# Fitting a minibinder to a Synechococcus AIG2-like protein

The target is a gamma-glutamylcyclotransferase AIG2-like domain-containing protein from an unclassified Synechococcus, possibly just one domain of it: MPSWRPKAVDRDRTHPTTVSSRITSSERTMGVDTDVLVYGSLRAGHQAHALLRGATRGRDGVLDGVCCLQHQGYPMLTEGSGSITGEVYTVRAKQLEALDRWEEVPKVYERVRRQLRDGRWISVYVQAKTFNTADKTI

The starting binder has 73 residues: QKEALAEEFKKRLKQSLEKLLKLLEILIDIFIDIYSEDGFEKDKEDIEWLLDIIEWFYQTLEQFIQYLKEQQQ

Backbone model:
């Protein structure tokens, strides 16, 4: 039996939105966009990618110093000696809230800042400190 | 044999619907957050983003319904 998926939407809507040039000192820092590395269900062609509609896609990145576990069929990163390649998106705060909810932050994943191999700083979802998968190592 | 195939189809259908429902719950939560926040003016970009995903969701449901109709032939 074939599994059903939405047919690909012909238009990729990951593009910059109009940005106001007017800045106040406090509102700009509250509205700062976030670069996020995604490596699982949020990637293009995967089941949650719709939450990234409208986000600007940057160059793919490699994150070193991680081990990839599997949790209920989803990849989950923890500290390790391996690497993972992912897609990088620039998201606004409300988009980031949607991603956090999809990843069930903070109970299942936590979002941390890490440096990619090419020097870019990004946010990435990793195993939450309080989430116990102690019986699984990859 | 036909019963085993029908059961696998039902399982895959259920999994697909569960993922769509999880996405819908997130969209509803974000809508409530935008609507409920503090009475400040809403960021137009966030509203436009939400409307775009809602439109995508309707189109996805239509495609899903069409897919089910095609499976009946």
């Amino acid at each position: 039996m074939p599994s059903w998926r939405p047919k690909a939407v012909d238009r990729d809507r990951t593009h910059p939105t109009t940005v106001s040039s007017r800045i106040t000192s406090s509102e700009r820092t509250m509205g700062v966009d976030t670069d996020v590395l995604v490596y699982g269900s949020l990637r293009a062609g995967h089941q949650a990618h719709a939450l990234l509609r409208g986000a600007t896609r940057g160059r793919d990145g490699v994150l070193d110093g991680v081990c990839c576990l599997q949790h209920q069929g989803y990849p989950m990163l923890t500290e390790g000696s391996g690497s993972i390649t992912g897609e990088v998106y620039t998201v606004r705060a409300k988009q980031l809230e949607a991603l956090d909810r999809w990843e069930e932050v903070p109970k299942v994943y936590e979002r941390v800042r890490r440096q990619l191999r090419d020097g870019r700083w990004i946010s990435v979802y990793v195993q939450a400190k309080t989430f116990n998968t102690a019986d699984k190592t990859i | 044999q036909k019963e085993a195939l029908a059961e696998e189809f039902k399982k895959r259908l259920k999994q697909s619907l569960e993922k769509l429902l999880k996405l819908l719950e997130i969209l509803i939560d974000i809508f409530i957050d935008i609507y409920s926040e503090d009475g400040f003016e809403k960021d137009k970009e966030d509203i436009e983003w939400l409307l775009d995903i809602i439109e995508w969701f309707y189109q996805t449901l239509e495609q899903f319904i069409q897919y089910l109709k095609e499976q009946q032939q």

The site on the target combines a largely nonpolar patch (A48, A50, L51, A98 and W102) with charged residues (R53, R92, K94, E97, R101 and E104). The binder meets it with two helices and their connecting loop. All structures and outcomes here are computed predictions, with no assay behind them.

Each design adds two mutations to the current lead, the best binder so far.

## 1. Positions 37 and 64

What follows from E to M at position 37 and F to L at position 64? The binder's loop residue E37 forms a salt bridge with target K94 and lies near target E97, while its F64 has no steady target contact.

The result is a large predicted loss, with no reliable placement on the target. Methionine cannot keep the salt bridge, which may matter, though the two mutations cannot be separated.

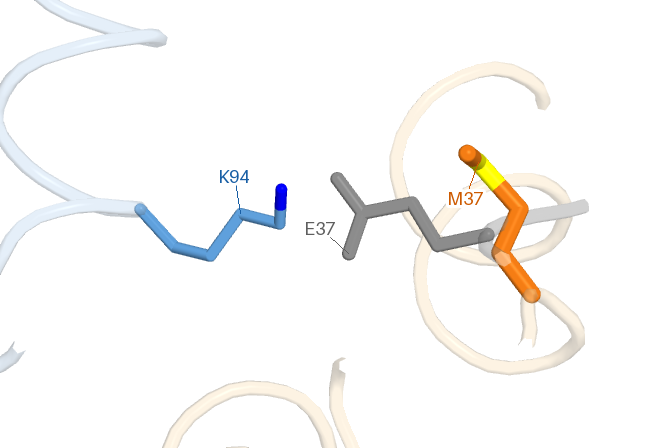
E to M at position 37, overlaid near target K94, with the old side chain gray, the new one orange and target residues blue. These views use one predicted model apiece and draw its polar contacts as dashes; the text follows the consensus of the predictions, so the two can differ.

## 2. Positions 49 and 60

How do W to T at position 49 and T to W at position 60 fare? In the second helix, binder W49 lies against target K94, Q95 and A98 and hydrogen-bonds to the target backbone at R53. Binder T60 makes no lasting contact.

This design is a much poorer predicted binder and has no dependable pose. Threonine is probably too small to replace the broad tryptophan ring.

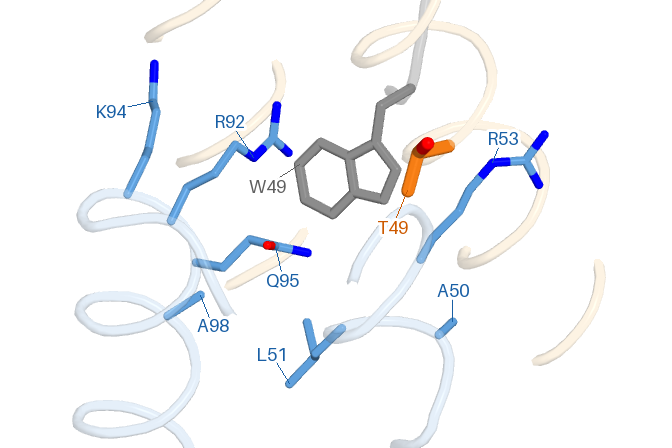
W to T at position 49, with target residues including R53, K94, Q95 and A98.

## 3. Positions 56 and 64

What about W to L at position 56 and F to V at position 64? Binder W56 rests on target A50 and R53, and binder F64 is off the interface.

Predicted binding stays about level. Binder L56 touches only target A50, and the pose shifts. Binder E48 gains a salt bridge to target R53, while binder D33 loses one to target R101 and some nonpolar packing goes. These changes may roughly cancel.

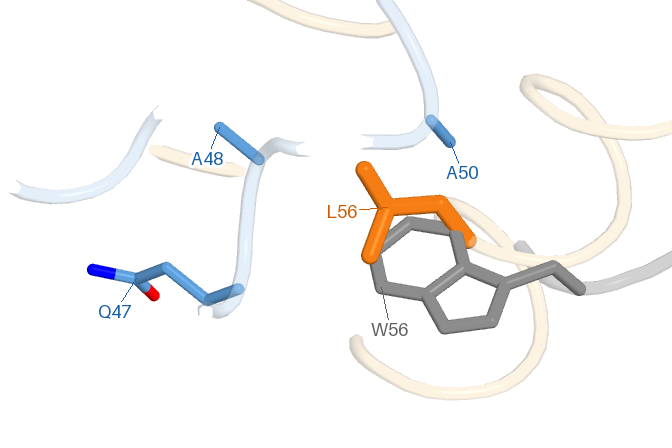
W to L at position 56, overlaid near target Q47, A48 and A50.

## 4. Positions 45 and 63

Do E to Q at position 45 and Q to F at position 63 make a difference? Binder E45 meets target R92 through packing, a backbone hydrogen bond and a salt bridge. Binder Q63 has no regular partner.

There is essentially no predicted change. Binder Q45 still touches and hydrogen-bonds to target R92, and binder F63 finds no contact, so this salt bridge appears dispensable.

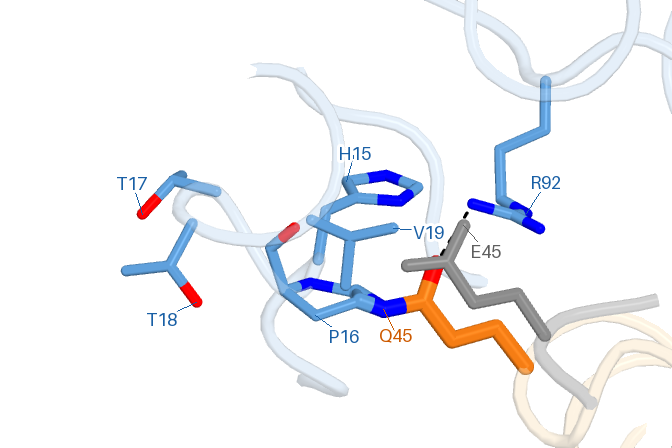
E to Q at position 45, with target R92 and H15 through V19.

## 5. Positions 19 and 28

What comes of K to Q at position 19 and I to T at position 28, both in the first helix? Binder K19 leans on target Q47, while binder I28 has no steady target contact.

This is a better predicted binder and becomes the current lead. Binder Q19 now lies against target W102, and binder T28 stays off the interface. A neutral amide may suit that aromatic neighbor, but neither mutation is tested alone.

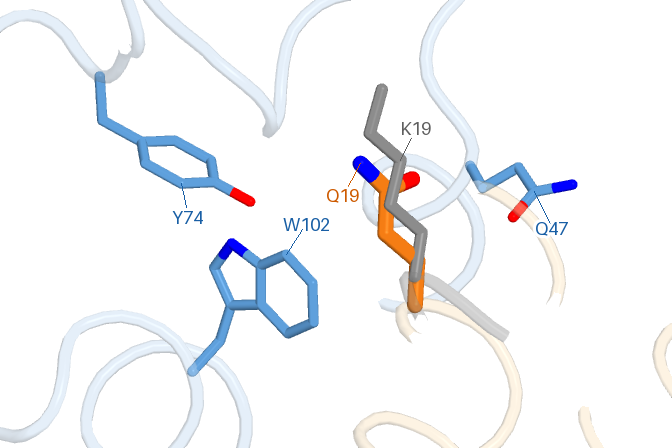
K to Q at position 19, overlaid near target Q47, Y74 and W102.

## 6. Positions 37 and 42

How does the loop respond to E to S at position 37 and K to E at position 42? Binder E37 pairs with target K94, and binder K42 has no stable contact.

The pair is predicted to destabilize the complex greatly. The binder docks differently, with neither new residue holding the target. Losing the salt bridge is again a plausible cause, although the charge reversal could contribute.

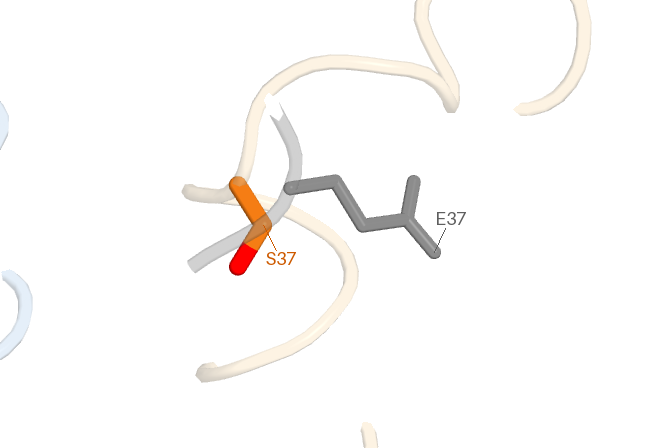
E to S at position 37 in an overlay, with no target residue close enough to draw.

## 7. Positions 29 and 56

What happens with D to Y at position 29 and W to Y at position 56? Binder D29 forms a salt bridge with target R101, and binder W56 covers target A50 and R53.

A large predicted loss follows. Binder Y56 keeps both partners, and binder Y29 touches and hydrogen-bonds to target R101. However, the pose shifts, binder I30 leaves target A98, and binder D33 also loses its salt bridge to target R101. That arginine may need acidic partners.

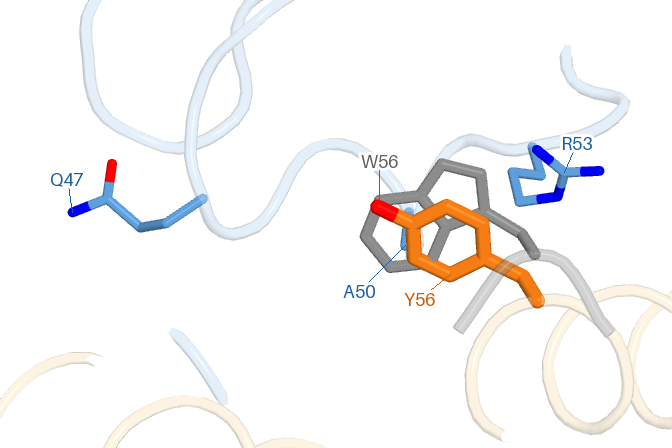
W to Y at position 56, with target Q47, A50 and R53.

## 8. Positions 32 and 64

What is the effect of I to M at position 32 and F to S at position 64? Neither original binder residue touches the target steadily.

The design is a far poorer predicted binder, with no trustworthy pose. Contacts do not explain this. Since valine is tolerated at position 64 in design 3, a small polar serine may weaken the binder's own packing.

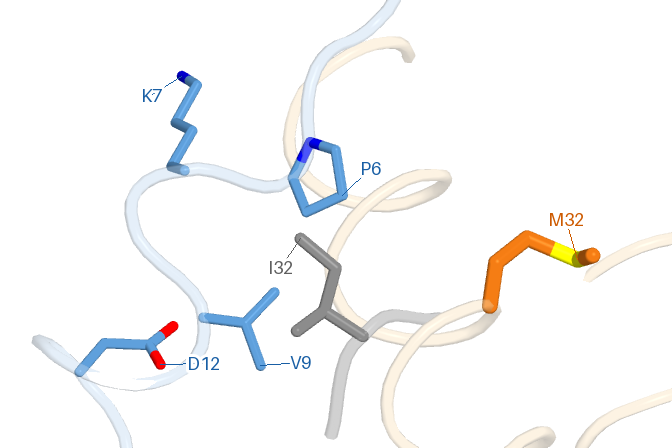
I to M at position 32, overlaid near target P6, K7, V9 and D12.

## 9. Positions 23 and 33

Where do L to E at position 23 and D to N at position 33 lead? Binder L23 nestles against target A48, L51 and W102. Binder D33 pairs with target R101, close to the like charge of target E97.

The predicted loss is severe, and docking becomes uncertain. Placing a charge on a nonpolar patch is probably costly, and asparagine also gives up a salt bridge.

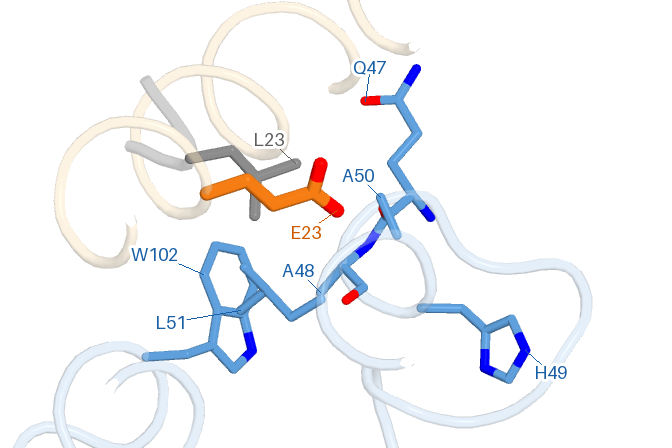
L to E at position 23, overlaid near target residues including A48, L51 and W102.

## 10. Positions 26 and 46

How do I to Y at position 26 and D to W at position 46 work out? Binder I26 fits against target A98, R101 and W102. Binder D46 forms a salt bridge with target R92 and touches target K94.

Together they are predicted to destabilize the complex sharply, leaving no credible pose. Both rings may crowd the interface, and tryptophan cannot supply a negative charge.

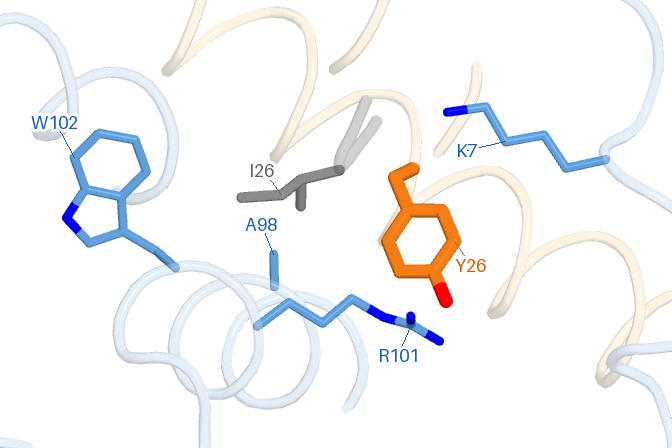
I to Y at position 26, overlaid near target K7, A98, R101 and W102.

## 11. Positions 25 and 45

What results from E to A at position 25 and E to R at position 45? Binder E25 has no steady partner, while binder E45 lies against target R92 in a salt bridge.

The outcome is a predicted gain, making this design the current lead. Despite their like charges, binder R45 packs against target R92 and makes a backbone hydrogen bond to it. Binder A25 stays out of contact. As the pose shifts, binder W49 loses its bond to the target backbone at R53, but binder S16 and Q19 gain hydrogen bonds to target Q47. These may help, as might alanine's preference for helices.

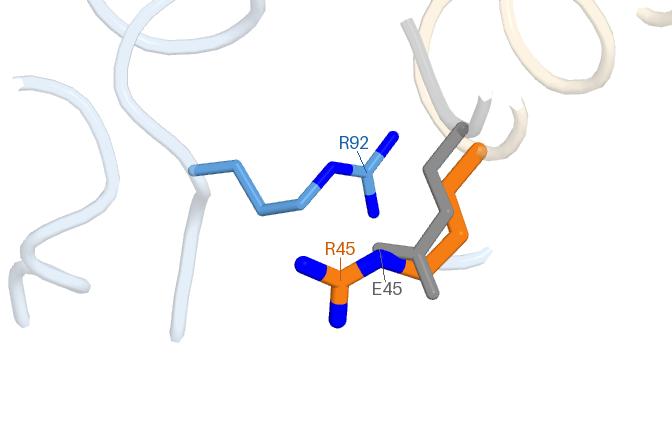
E to R at position 45, with target R92.

## 12. Positions 22 and 49

What do K to W at position 22 and W to L at position 49 bring? Binder K22 touches target W102, hydrogen-bonds to its backbone and forms a salt bridge with target E104. Binder W49 spans target K94, Q95 and A98, and now bonds to the target backbone at L51.

They bring a large predicted loss and no settled pose. Tryptophan lacks lysine's charge, and leucine lacks tryptophan's breadth and ring hydrogen-bond donor, so either could be responsible.

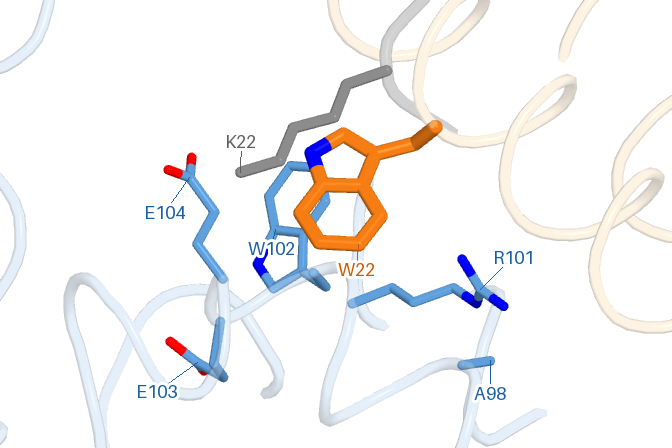
K to W at position 22, overlaid near target residues including W102 and E104.

## 13. Positions 11 and 42

Do K to D at position 11 and K to E at position 42 matter? Neither binder lysine has a lasting target contact.

This is a much poorer predicted binder that cannot be placed reliably. The contacts offer no explanation, though two more acids might strain an already acidic binder.

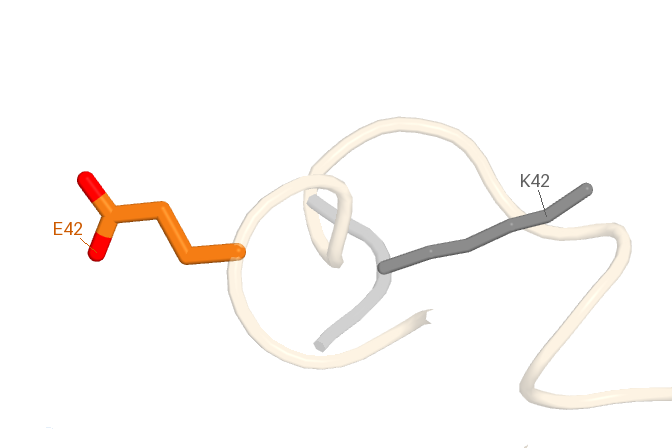
K to E at position 42 in an overlay, with no target residue near enough to show.

## 14. Positions 25 and 37

What follows A to E at position 25 and E to S at position 37? Binder A25 is off the interface, and binder E37 pairs with target K94.

The predicted loss is large, with no convincing pose. Earlier leads accommodate glutamate at position 25, so suspicion falls more on the missing salt bridge.

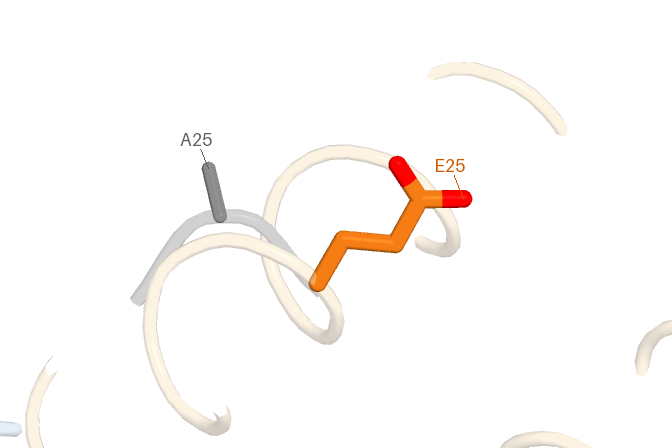
A to E at position 25 in an overlay, with no target residue within drawing range.

## 15. Positions 27 and 30

How does the first helix take L to D at position 27 and I to M at position 30? Binder L27 only grazes target L51, while binder I30 rests on target E97 and A98.

These mutations are predicted to destabilize the complex severely, and no clear pose emerges. Aspartate is a poor helix former and brings charge near a nonpolar surface, making it a plausible but unproven cause.

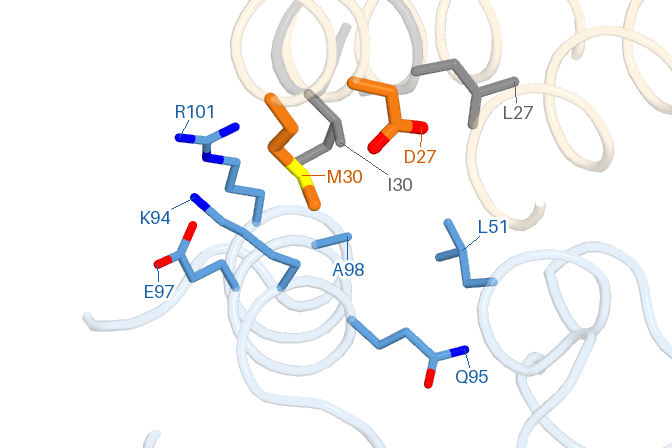
L to D at position 27 and I to M at position 30, with target residues including L51, E97 and A98.

## 16. Positions 22 and 56

What happens with K to R at position 22 and W to L at position 56? Binder K22 engages target W102 and E104, and binder W56 now reaches target Q47 as well as A50 and R53.

The design is a far poorer predicted binder. Binder R22 keeps the hydrogen bond and salt bridge, but binder L56 merely brushes target A50 and R53. The pose shifts, and binder S16 and Q19 lose their hydrogen bonds to target Q47. Leucine is tolerated in design 3, so the cost may come from the arginine or from this lead's different pose.

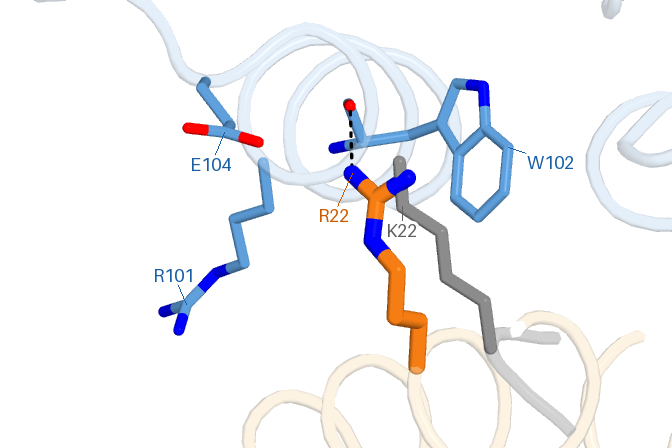
K to R at position 22, with target R101, W102 and E104.

## 17. Positions 16 and 67

What about S to R at position 16 and Y to F at position 67? Binder S16 hydrogen-bonds to target Q47, and binder Y67 has no steady contact.

Predicted binding is about unchanged, so the current lead stays. Neither new residue holds the target. In the shifted pose, binder L20 leaves target Q47, and binder Q19 trades its hydrogen bond there for packing. Those bonds therefore seem nonessential, and their loss is unlikely to explain design 16 alone.

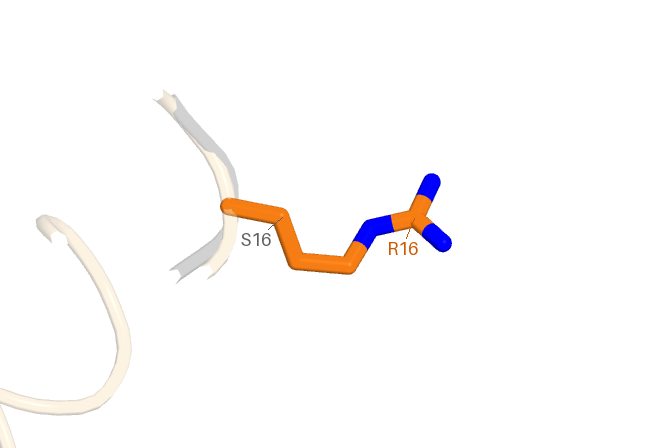
S to R at position 16 in an overlay, with no target residue close enough to appear.

## What this target wants

The best design is design 11, a better predicted binder than the start, with a confidently modelled interface. It carries K to Q at position 19, E to A at position 25, I to T at position 28 and E to R at position 45.

Its sequence is: QKEALAEEFKKRLKQSLEQLLKLLAILTDIFIDIYSEDGFEKDKRDIEWLLDIIEWFYQTLEQFIQYLKEQQQ

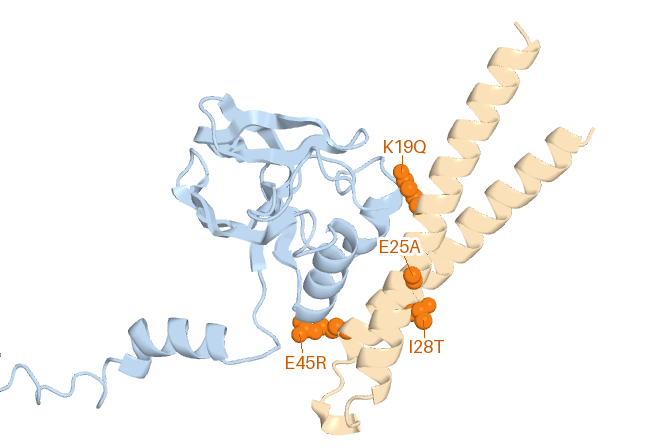
The whole final complex, with the target pale blue, the binder pale orange and side chains that differ from the start as orange spheres.

Because the mutations come in pairs, each positional preference is an inference. The predictions favor a nonpolar center, with binder L23, I26 and I30 covering target A48, L51, A98 and W102, and a broad tryptophan at position 49. Tryptophan is also the safer choice at position 56.

Around that center they favor complementary charges: binder K22 for target E104, binder D29 and D33 for target R101, binder E37 for target K94, and binder D46 for target R92. Binder position 45 needs no acid, and the best design has arginine there, along with a neutral glutamine at position 19 beside target Q47, Y74 and W102.

The predictions disfavor acids at binder positions 23 and 27, bulky rings at 22, 26, 29 and 46, and smaller residues at 49. Even away from the interface, designs with serine at position 64 or lysines turned into acids are much poorer predicted binders.